Biochemist: The target is the head-tail adaptor protein: MDAGKLDTRVEVRRLTKTADTYGGYTSTTATASTIWAYKRETSGDISQENGKRRRELDIELIVRQKTADTILNTDLLKIENVSGEYRINGKFESDYKYFTTIKATKID

The starting antibody Fv, numbered sequentially along each chain, is: VH: EVQLVESGGGLVQPGGSLRLSCAASGFTVSNYEMHWVRQAPGKGLEWVASISLGFNYISYADSVKGRFTISADTSKNTAYLQMNSLRAEDTAVYYCARTLQETIRLEIPGNGIGYWGQGTLVTVSS VL: DIQMTQSPSSLSASVGDRVTITCRASQSIFNFLAWYQQKPGKAPKLLIYSASTLQSGVPSRFSGSRSGTDFTLTISSLQPEDFATYYCQQDFSKQDTFGQGTKVEIK

In silico complex, binder last:
């Protein structure tokens, strides 16, 4: 990892099913964890797309591998001071040892 | 008052097995990251394993992978270290320890190991 | 794996001396570092967490700092009870590692 900072706080949001007294389940979405990440803007040709809108829709979060192992691909991500939630497109090896790149897209 | 009480240490032959227990009181083990750290006689500290139930996370030192298993039983508020295929180099005082701060679903950089038991001696002798 | 290299491995000092112990990480670990003191026959004691934050009840003569991959524990005025072995520890990677330790002895 270069000199970048893990300074972005991210809530990991998870669907949880809880058994009720009647043999069924109730479903809630709750914060499973709060983590630190390095937020990297998606590279792209701003002339072909609204640069601000694209950077808000598609993002990359660089996290420790240890952190990535605690996150399910079905989890949603809520980035501090950013409206809305993101779905995880995938987790990919980073160029840097001990890091994982999470690619995510804002939910419409 | 936070207390960690290790038990299960003793003398064992190479290839044998032991199970260490860490009975916790004054806190709930599922809210913290729990550690086993060992120290061979006259040597430095060596991290062995960690478990965080809140983060659904387990990790091992390379020297013990495949031989040791860390676990926790929330109903008994107890952490465990199952040690199999023991070797002479596993001889050490084994500490059970807890992170300083509550880590229930919150990542804390360099949280530190704030509470330690008194240790239990494991001797592996041929 | 992330290597933590402590220096010196031992030092001799007098009461009142300023003591500096360095830990170097083999790569950036940001502030994922803690410092410990251990006296013979005792469990380690946490001094510093998150690289520079002093644990409650630890005397203010202890401080921690970071410069890149170099971490420093400083004792501004060594006291008789400070003769001990000191360890750094990283928790950045999946495998925690301790430095090899620095023994501080009476001169």
């Amino acid at each position: 990892m270069d000199a970048g900072k893990l300074d972005t706080r991210v809530e990991v949001r998870r669907l949880t099913k809880t058994a009720d007294t009647y043999g069924g389940y109730t479903s809630t979405t709750a914060t499973a964890s709060t983590i630190w990440a390095y937020k990297r803007e998606t590279s792209g040709d701003i002339s072909q797309e609204n640069g601000k809108r694209r950077r808000e829709l598609d993002i990359e979060l660089i996290v420790r591998q240890k952190t990535a192992d605690t996150i399910l691909n079905t989890d949603l991500l809520k980035i501090e001071n950013v409206s809305g939630e993101y779905r995880i497109n995938g987790k990919f090896e980073s160029d840097y040892k001990y890091f994982t790149t999470i690619k995510a897209t804002k939910i419409d | 008052e936070v207390q960690l009480v290790e038990s299960g240490g003793g003398l064992v032959q190479p290839g044998g097995s032991l199970r260490l227990s860490c009975a916790a009181s004054g806190f709930t083990v599922s809210n913290y990251e729990m550690h086993w750290v060992r120290q061979a006689p006259g040597k430095g500290l060596e991290w062995v394993a960690s478990i965080s139930l809140g983060f659904n996370y387990i990790s091992y030192a390379d020297s013990v992978k495949g031989r040791f298993t860390i676990s926790a039983d929330t109903s008994k508020n107890t952490a465990y270290l199952q040690m199999n295929s023991l070797r002479a180099e596993d001889t050490a005082v084994y500490y059970c320890a807890r992170t300083l701060q509550e880590t229930i679903r919150l990542e804390i950089p360099g949280n530190g190991i704030g509470y330690w038991g008194q240790g239990t001696l494991v001797t592996v002798s041929s | 794996d992330i290597q933590m290299t402590q220096s010196p491995s031992s030092l001799s000092a007098s009461v009142g001396d300023r003591v500096t112990i360095t830990c170097r990480a083999s790569q950036s670990i940001f502030n994922f570092l803690a410092w410990y003191q251990q006296k013979p026959g005792k469990a380690p004691k946490l001094l510093i967490y998150s690289a520079s934050t002093l644990q409650s009840g630890v005397p203010s003569r202890f401080s921690g700092s970071r410069s890149g991959t170099d971490f420093t524990l400083t004792i501004s005025s060594l006291q008789p009870e400070d003769f001990a072995t000191y360890y750094c520890q990283q928790d950045f990677s999946k495998q925690d590692t301790f430095g090899q330790g620095t023994k501080v002895e009476i001169k």

Structural biologist: All structures and binding effects here are computed predictions, not measurements.

Biochemist: The first trial makes H:Phe55Tyr, L:Gln27Leu and L:Phe92Glu. What do the original residues touch?

Structural biologist: H:Phe55 rests on target Ser33 and Thr70 (target residues carry no prefix), and L:Gln27 on Tyr98. L:Phe92, in CDR-L3, lies against Arg64 and Phe99, its backbone hydrogen-bonding to Arg64. The variant is predicted to bind more weakly, so the start remains our reference, the best design so far. No reliable pose emerges, though a charge beside Phe99 may be costly.

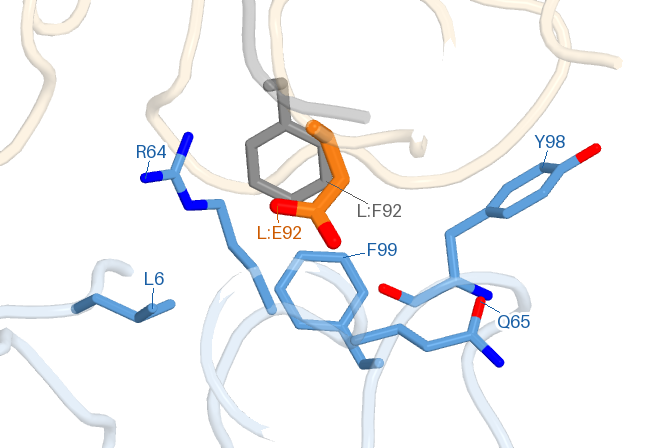
L:Phe92Glu near Arg64, Tyr98 and Phe99, with the old side chain gray, the new one orange and target residues blue. The close-ups each come from a single predicted structure, whose polar contacts are dashed; the text follows the consensus of the predictions, so the two can differ.

Biochemist: What about L:Ser28Asn with L:Phe32Tyr, in CDR-L1?

Structural biologist: L:Ser28 has no steady partner, while L:Phe32 touches Leu6 and Arg64. The pair is predicted to bind more tightly and becomes the reference. L:Asn28 grazes Asp2, and L:Tyr32 keeps only Arg64, which hardly explains the gain.

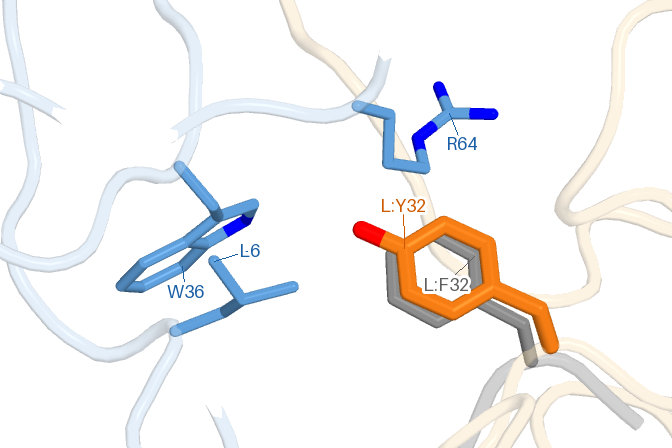
L:Phe32Tyr with Leu6, Trp36 and Arg64.

Biochemist: And H:Tyr57Asp with L:Lys94Asn?

Structural biologist: Both original residues lean on helical Lys66; L:Lys94 also touches Gln65 and forms a salt bridge with Asp69. Predicted binding is far weaker, with no trustworthy pose. Removing both a ring and a charge probably loosens the grip on this helix.

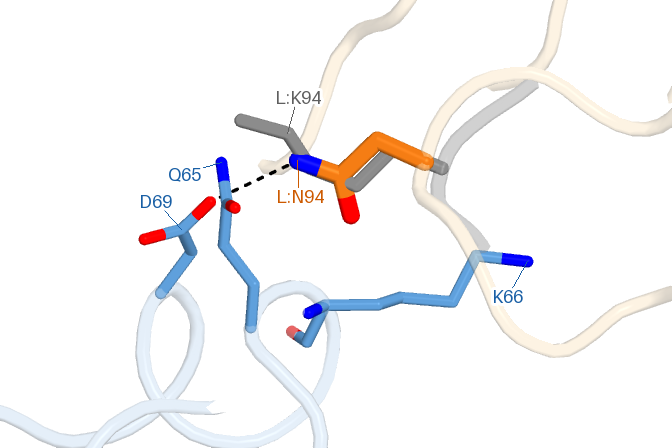
L:Lys94Asn with Gln65, Lys66 and Asp69.

Biochemist: Next come H:Arg105Met, L:Phe30Glu and L:Asp91Ser.

Structural biologist: H:Arg105, in CDR-H3, pairs backbones with strand residue Thr34, and the L:Asp91 backbone bonds to Arg64. L:Phe30 covers Gly4, Leu6 and Phe99. This design is predicted to bind more tightly, making it the new reference. Those backbone bonds persist, while L:Glu30 gives up Phe99 but hydrogen-bonds to the backbone of Lys5 and Leu6. A carboxylate plausibly suits that N-terminal loop's amides, though the changes share the credit.

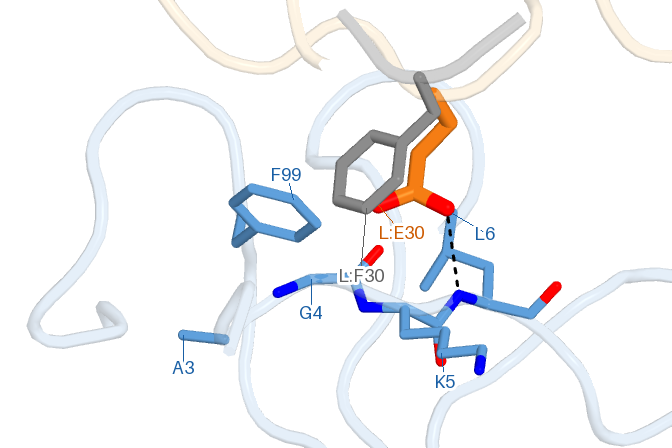
L:Phe30Glu with Gly4, Lys5, Leu6 and Phe99.

Biochemist: How do L:Gln27Glu, L:Ser91Gln and L:Phe92Ile fare?

Structural biologist: L:Gln27 touches Tyr98, the other two bond to Arg64 through their backbones, and L:Phe92 nestles among Arg64, Tyr98 and Phe99. The trio is predicted to bind far more weakly. L:Glu27 gains a salt bridge with Lys97, but L:Ile92 loses Arg64 and the pose shifts, detaching H:Glu107 from Ile35 and bringing L:Glu30 near like-charged Asp2. The new bridge apparently cannot offset that disruption.

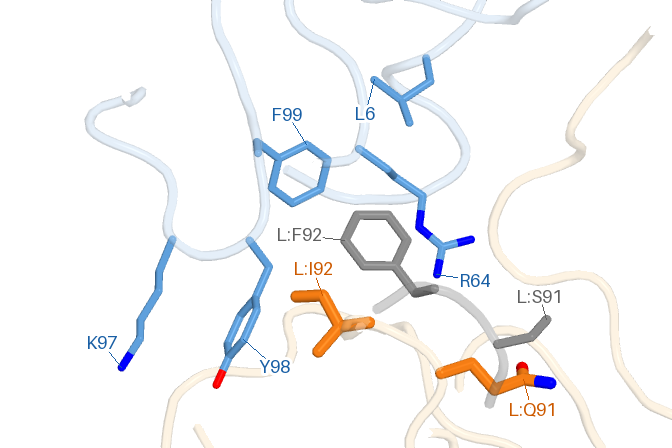
L:Phe92Ile and L:Ser91Gln with Arg64, Lys97, Tyr98 and Phe99.

Biochemist: Suppose we take H:Leu106Ser and L:Glu30Met.

Structural biologist: H:Leu106 sits against Thr34, and L:Glu30 holds the N-terminal loop's backbone. The prediction is weaker binding. H:Ser106 trades Thr34 for a hydrogen bond to Arg9. L:Met30 touches Ala3, Leu6 and Phe99 but loses the backbone bonds, which nonpolar contact may not replace.

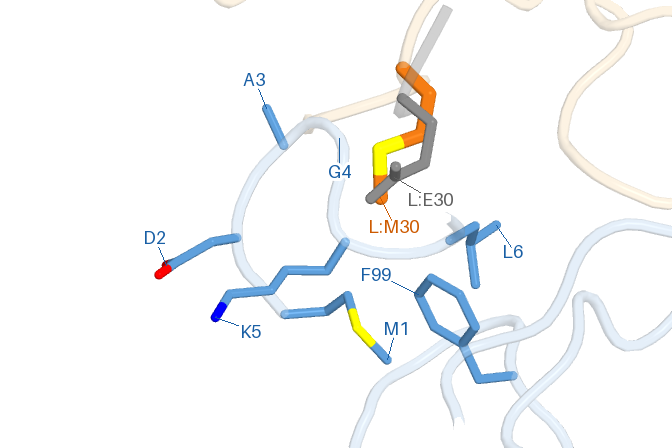
L:Glu30Met with Ala3, Lys5, Leu6 and Phe99.

Biochemist: What happens with H:Glu107Gln and L:Ser91Asp?

Structural biologist: H:Glu107 hydrogen-bonds to Thr34, Trp36 and Thr67, lies against Ile35 and Trp36, and forms a salt bridge with Arg64, the backbone partner of L:Ser91. This variant is expected to bind far more weakly. L:Asp91 keeps its bond, but neutral H:Gln107 loses the salt bridge and the packing, and H:Met105 lets go of Thr34. The charge probably helps seat the whole loop.

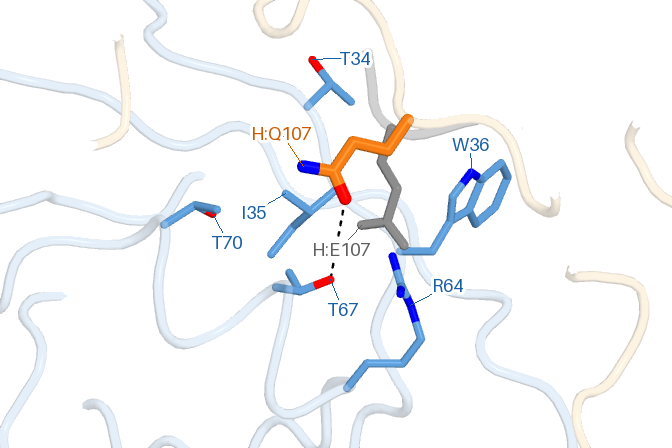
H:Glu107Gln with Thr34, Trp36, Arg64 and Thr67.

Biochemist: And H:Phe55Glu, H:Met105Tyr and H:Glu107Asp together?

Structural biologist: H:Phe55 covers Ser33 and Thr70, while H:Met105 and H:Glu107 both pair with the Thr34 backbone. Far weaker binding is predicted. H:Asp107 still reaches Arg64, but both pairings vanish and H:Glu55 finds no stable partner. H:Ile104 now bonds to Thr34, suggesting the loop slips along the strand. Keeping the charge seems insufficient.

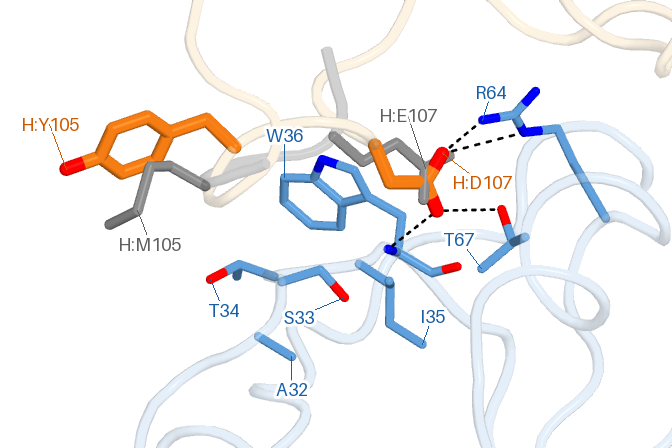
H:Glu107Asp and H:Met105Tyr with Thr34, Trp36 and Arg64.

Biochemist: What of H:Met105Leu with L:Ser93Lys?

Structural biologist: H:Met105 bonds to Thr34, and L:Ser93 abuts Tyr98. These are predicted to bind far more weakly. With the pose uncertain, I can only suggest that lysine is crowded by Tyr98 or repelled by nearby Lys97.

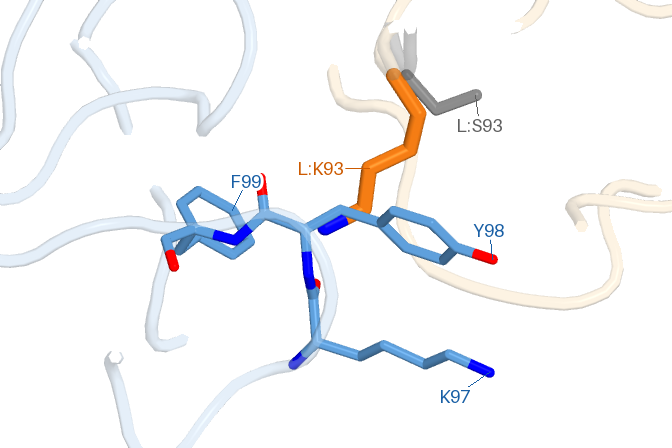
L:Ser93Lys laid onto the reference pose, with Lys97, Tyr98 and Phe99.

Biochemist: Then H:Met105Arg with L:Phe92Ala?

Structural biologist: The first restores the starting residue opposite Thr34; the second removes the ring among Arg64, Tyr98 and Phe99. Computed binding is far weaker, and no dependable pose appears. Earlier references tolerate arginine, so I suspect the gap left by alanine.

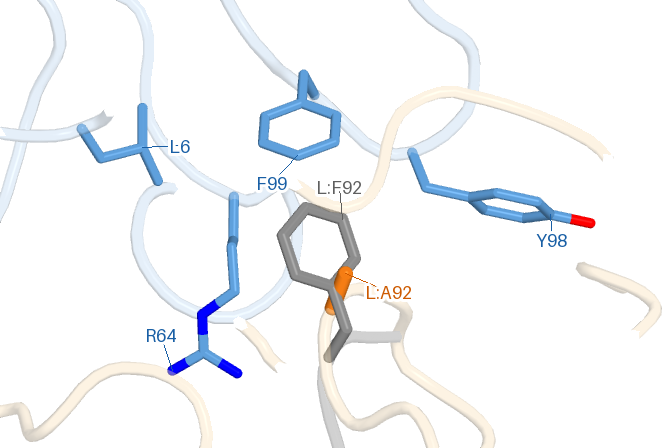
L:Phe92Ala with Leu6, Arg64, Tyr98 and Phe99.

Biochemist: How about L:Tyr32Ile and L:Lys94Pro?

Structural biologist: L:Tyr32 lies against Arg64 and here hydrogen-bonds to it, while L:Lys94 bridges to Asp69. The pair is predicted to bind far more weakly, without a convincing pose. Both polar interactions become impossible, and proline may also distort CDR-L3.

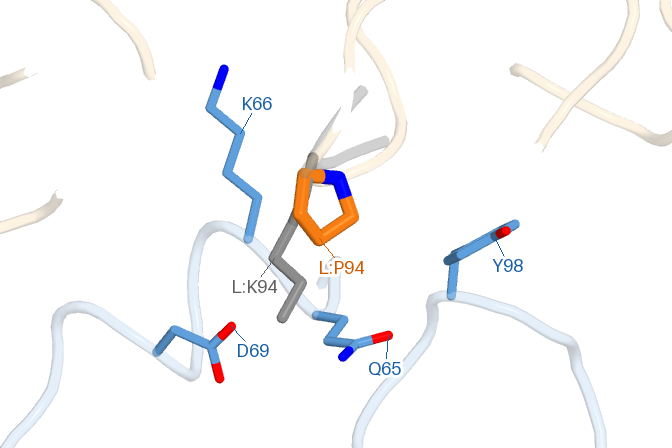
L:Lys94Pro with Gln65, Lys66 and Asp69.

Biochemist: And H:Tyr57Trp with L:Gln27Ser?

Structural biologist: H:Tyr57, in CDR-H2, rests on Lys66, and L:Gln27 on Tyr98. Tighter binding is predicted, and this becomes the reference. Both keep their partners, while L:Asp1 loses a backbone hydrogen bond to Tyr98. The larger ring may cover lysine's hydrocarbon stem better, but the contacts leave the cause open.

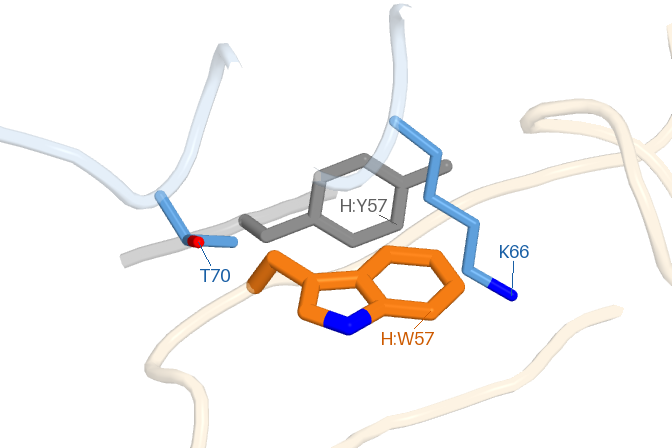
H:Tyr57Trp with Lys66 and Thr70.

Biochemist: What do H:Met105His and L:Glu30Tyr do?

Structural biologist: H:Met105 now touches Ala32 as well as Thr34, and L:Glu30 bonds to the backbone from Gly4 to Leu6. The variant is predicted to bind more weakly. H:His105 only brushes Thr34, and L:Tyr30 meets Asp2, Leu6 and Phe99 without those bonds. Again, the loop seems to prefer a carboxylate.

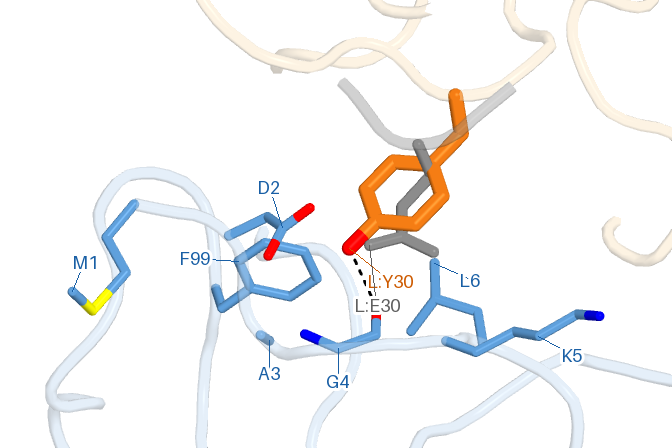
L:Glu30Tyr with Asp2, Gly4, Lys5, Leu6 and Phe99.

Biochemist: What about H:Glu107Ser with L:Tyr32Gly?

Structural biologist: Both original residues engage Arg64, and H:Glu107 also grips the strand from Thr34 to Trp36. The prediction is far weaker binding, with no credible pose. Arg64 presumably loses both its countercharge and its aromatic neighbor.

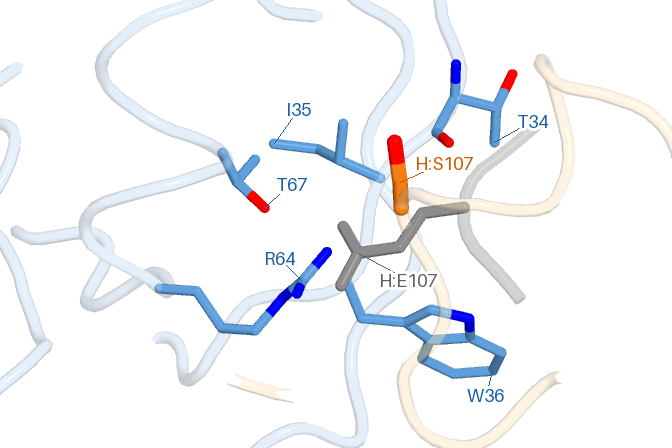
H:Glu107Ser laid onto the reference pose, with Thr34, Trp36, Arg64 and Thr67.

Biochemist: Which design comes out best overall?

Structural biologist: The one carrying H:Tyr57Trp, H:Arg105Met, L:Gln27Ser, L:Ser28Asn, L:Phe30Glu, L:Phe32Tyr and L:Asp91Ser. It is predicted to bind far more tightly than the start, with moderate confidence in its interface: VH: EVQLVESGGGLVQPGGSLRLSCAASGFTVSNYEMHWVRQAPGKGLEWVASISLGFNWISYADSVKGRFTISADTSKNTAYLQMNSLRAEDTAVYYCARTLQETIMLEIPGNGIGYWGQGTLVTVSS VL: DIQMTQSPSSLSASVGDRVTITCRASSNIENYLAWYQQKPGKAPKLLIYSASTLQSGVPSRFSGSRSGTDFTLTISSLQPEDFATYYCQQSFSKQDTFGQGTKVEIK

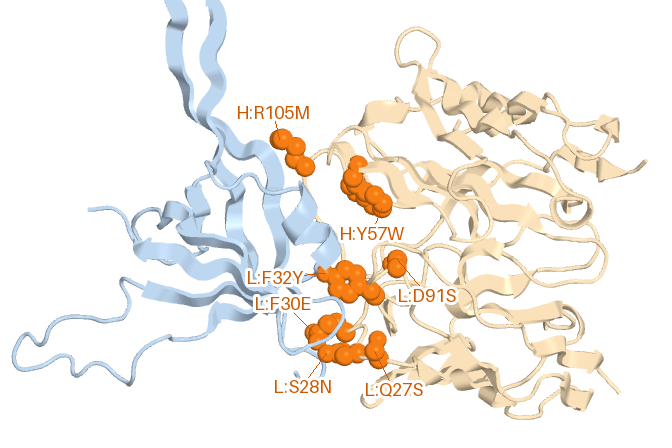
The final complex, target pale blue and binder pale orange, with changed side chains as orange spheres.

Biochemist: So what does this target want from a binder?

Structural biologist: No change is tested alone, so these are inferences. The predictions favor surrounding Arg64 with glutamate at H:107 and aromatic rings at L:32 and L:92, the latter also reaching Tyr98 and Phe99. CDR-H3 should pair with the Thr34 backbone, with methionine the favored choice at H:105. The N-terminal loop suits glutamate at L:30. Along the helix, they favor lysine at L:94 for Asp69, phenylalanine at H:55 for Thr70, and a large ring at H:57 for Lys66, which also pairs with the unchanged H:Glu33. They disfavor neutralizing or shortening H:Glu107, removing those rings or L:Lys94, placing lysine at L:93, and trading backbone hydrogen bonds for nonpolar contact.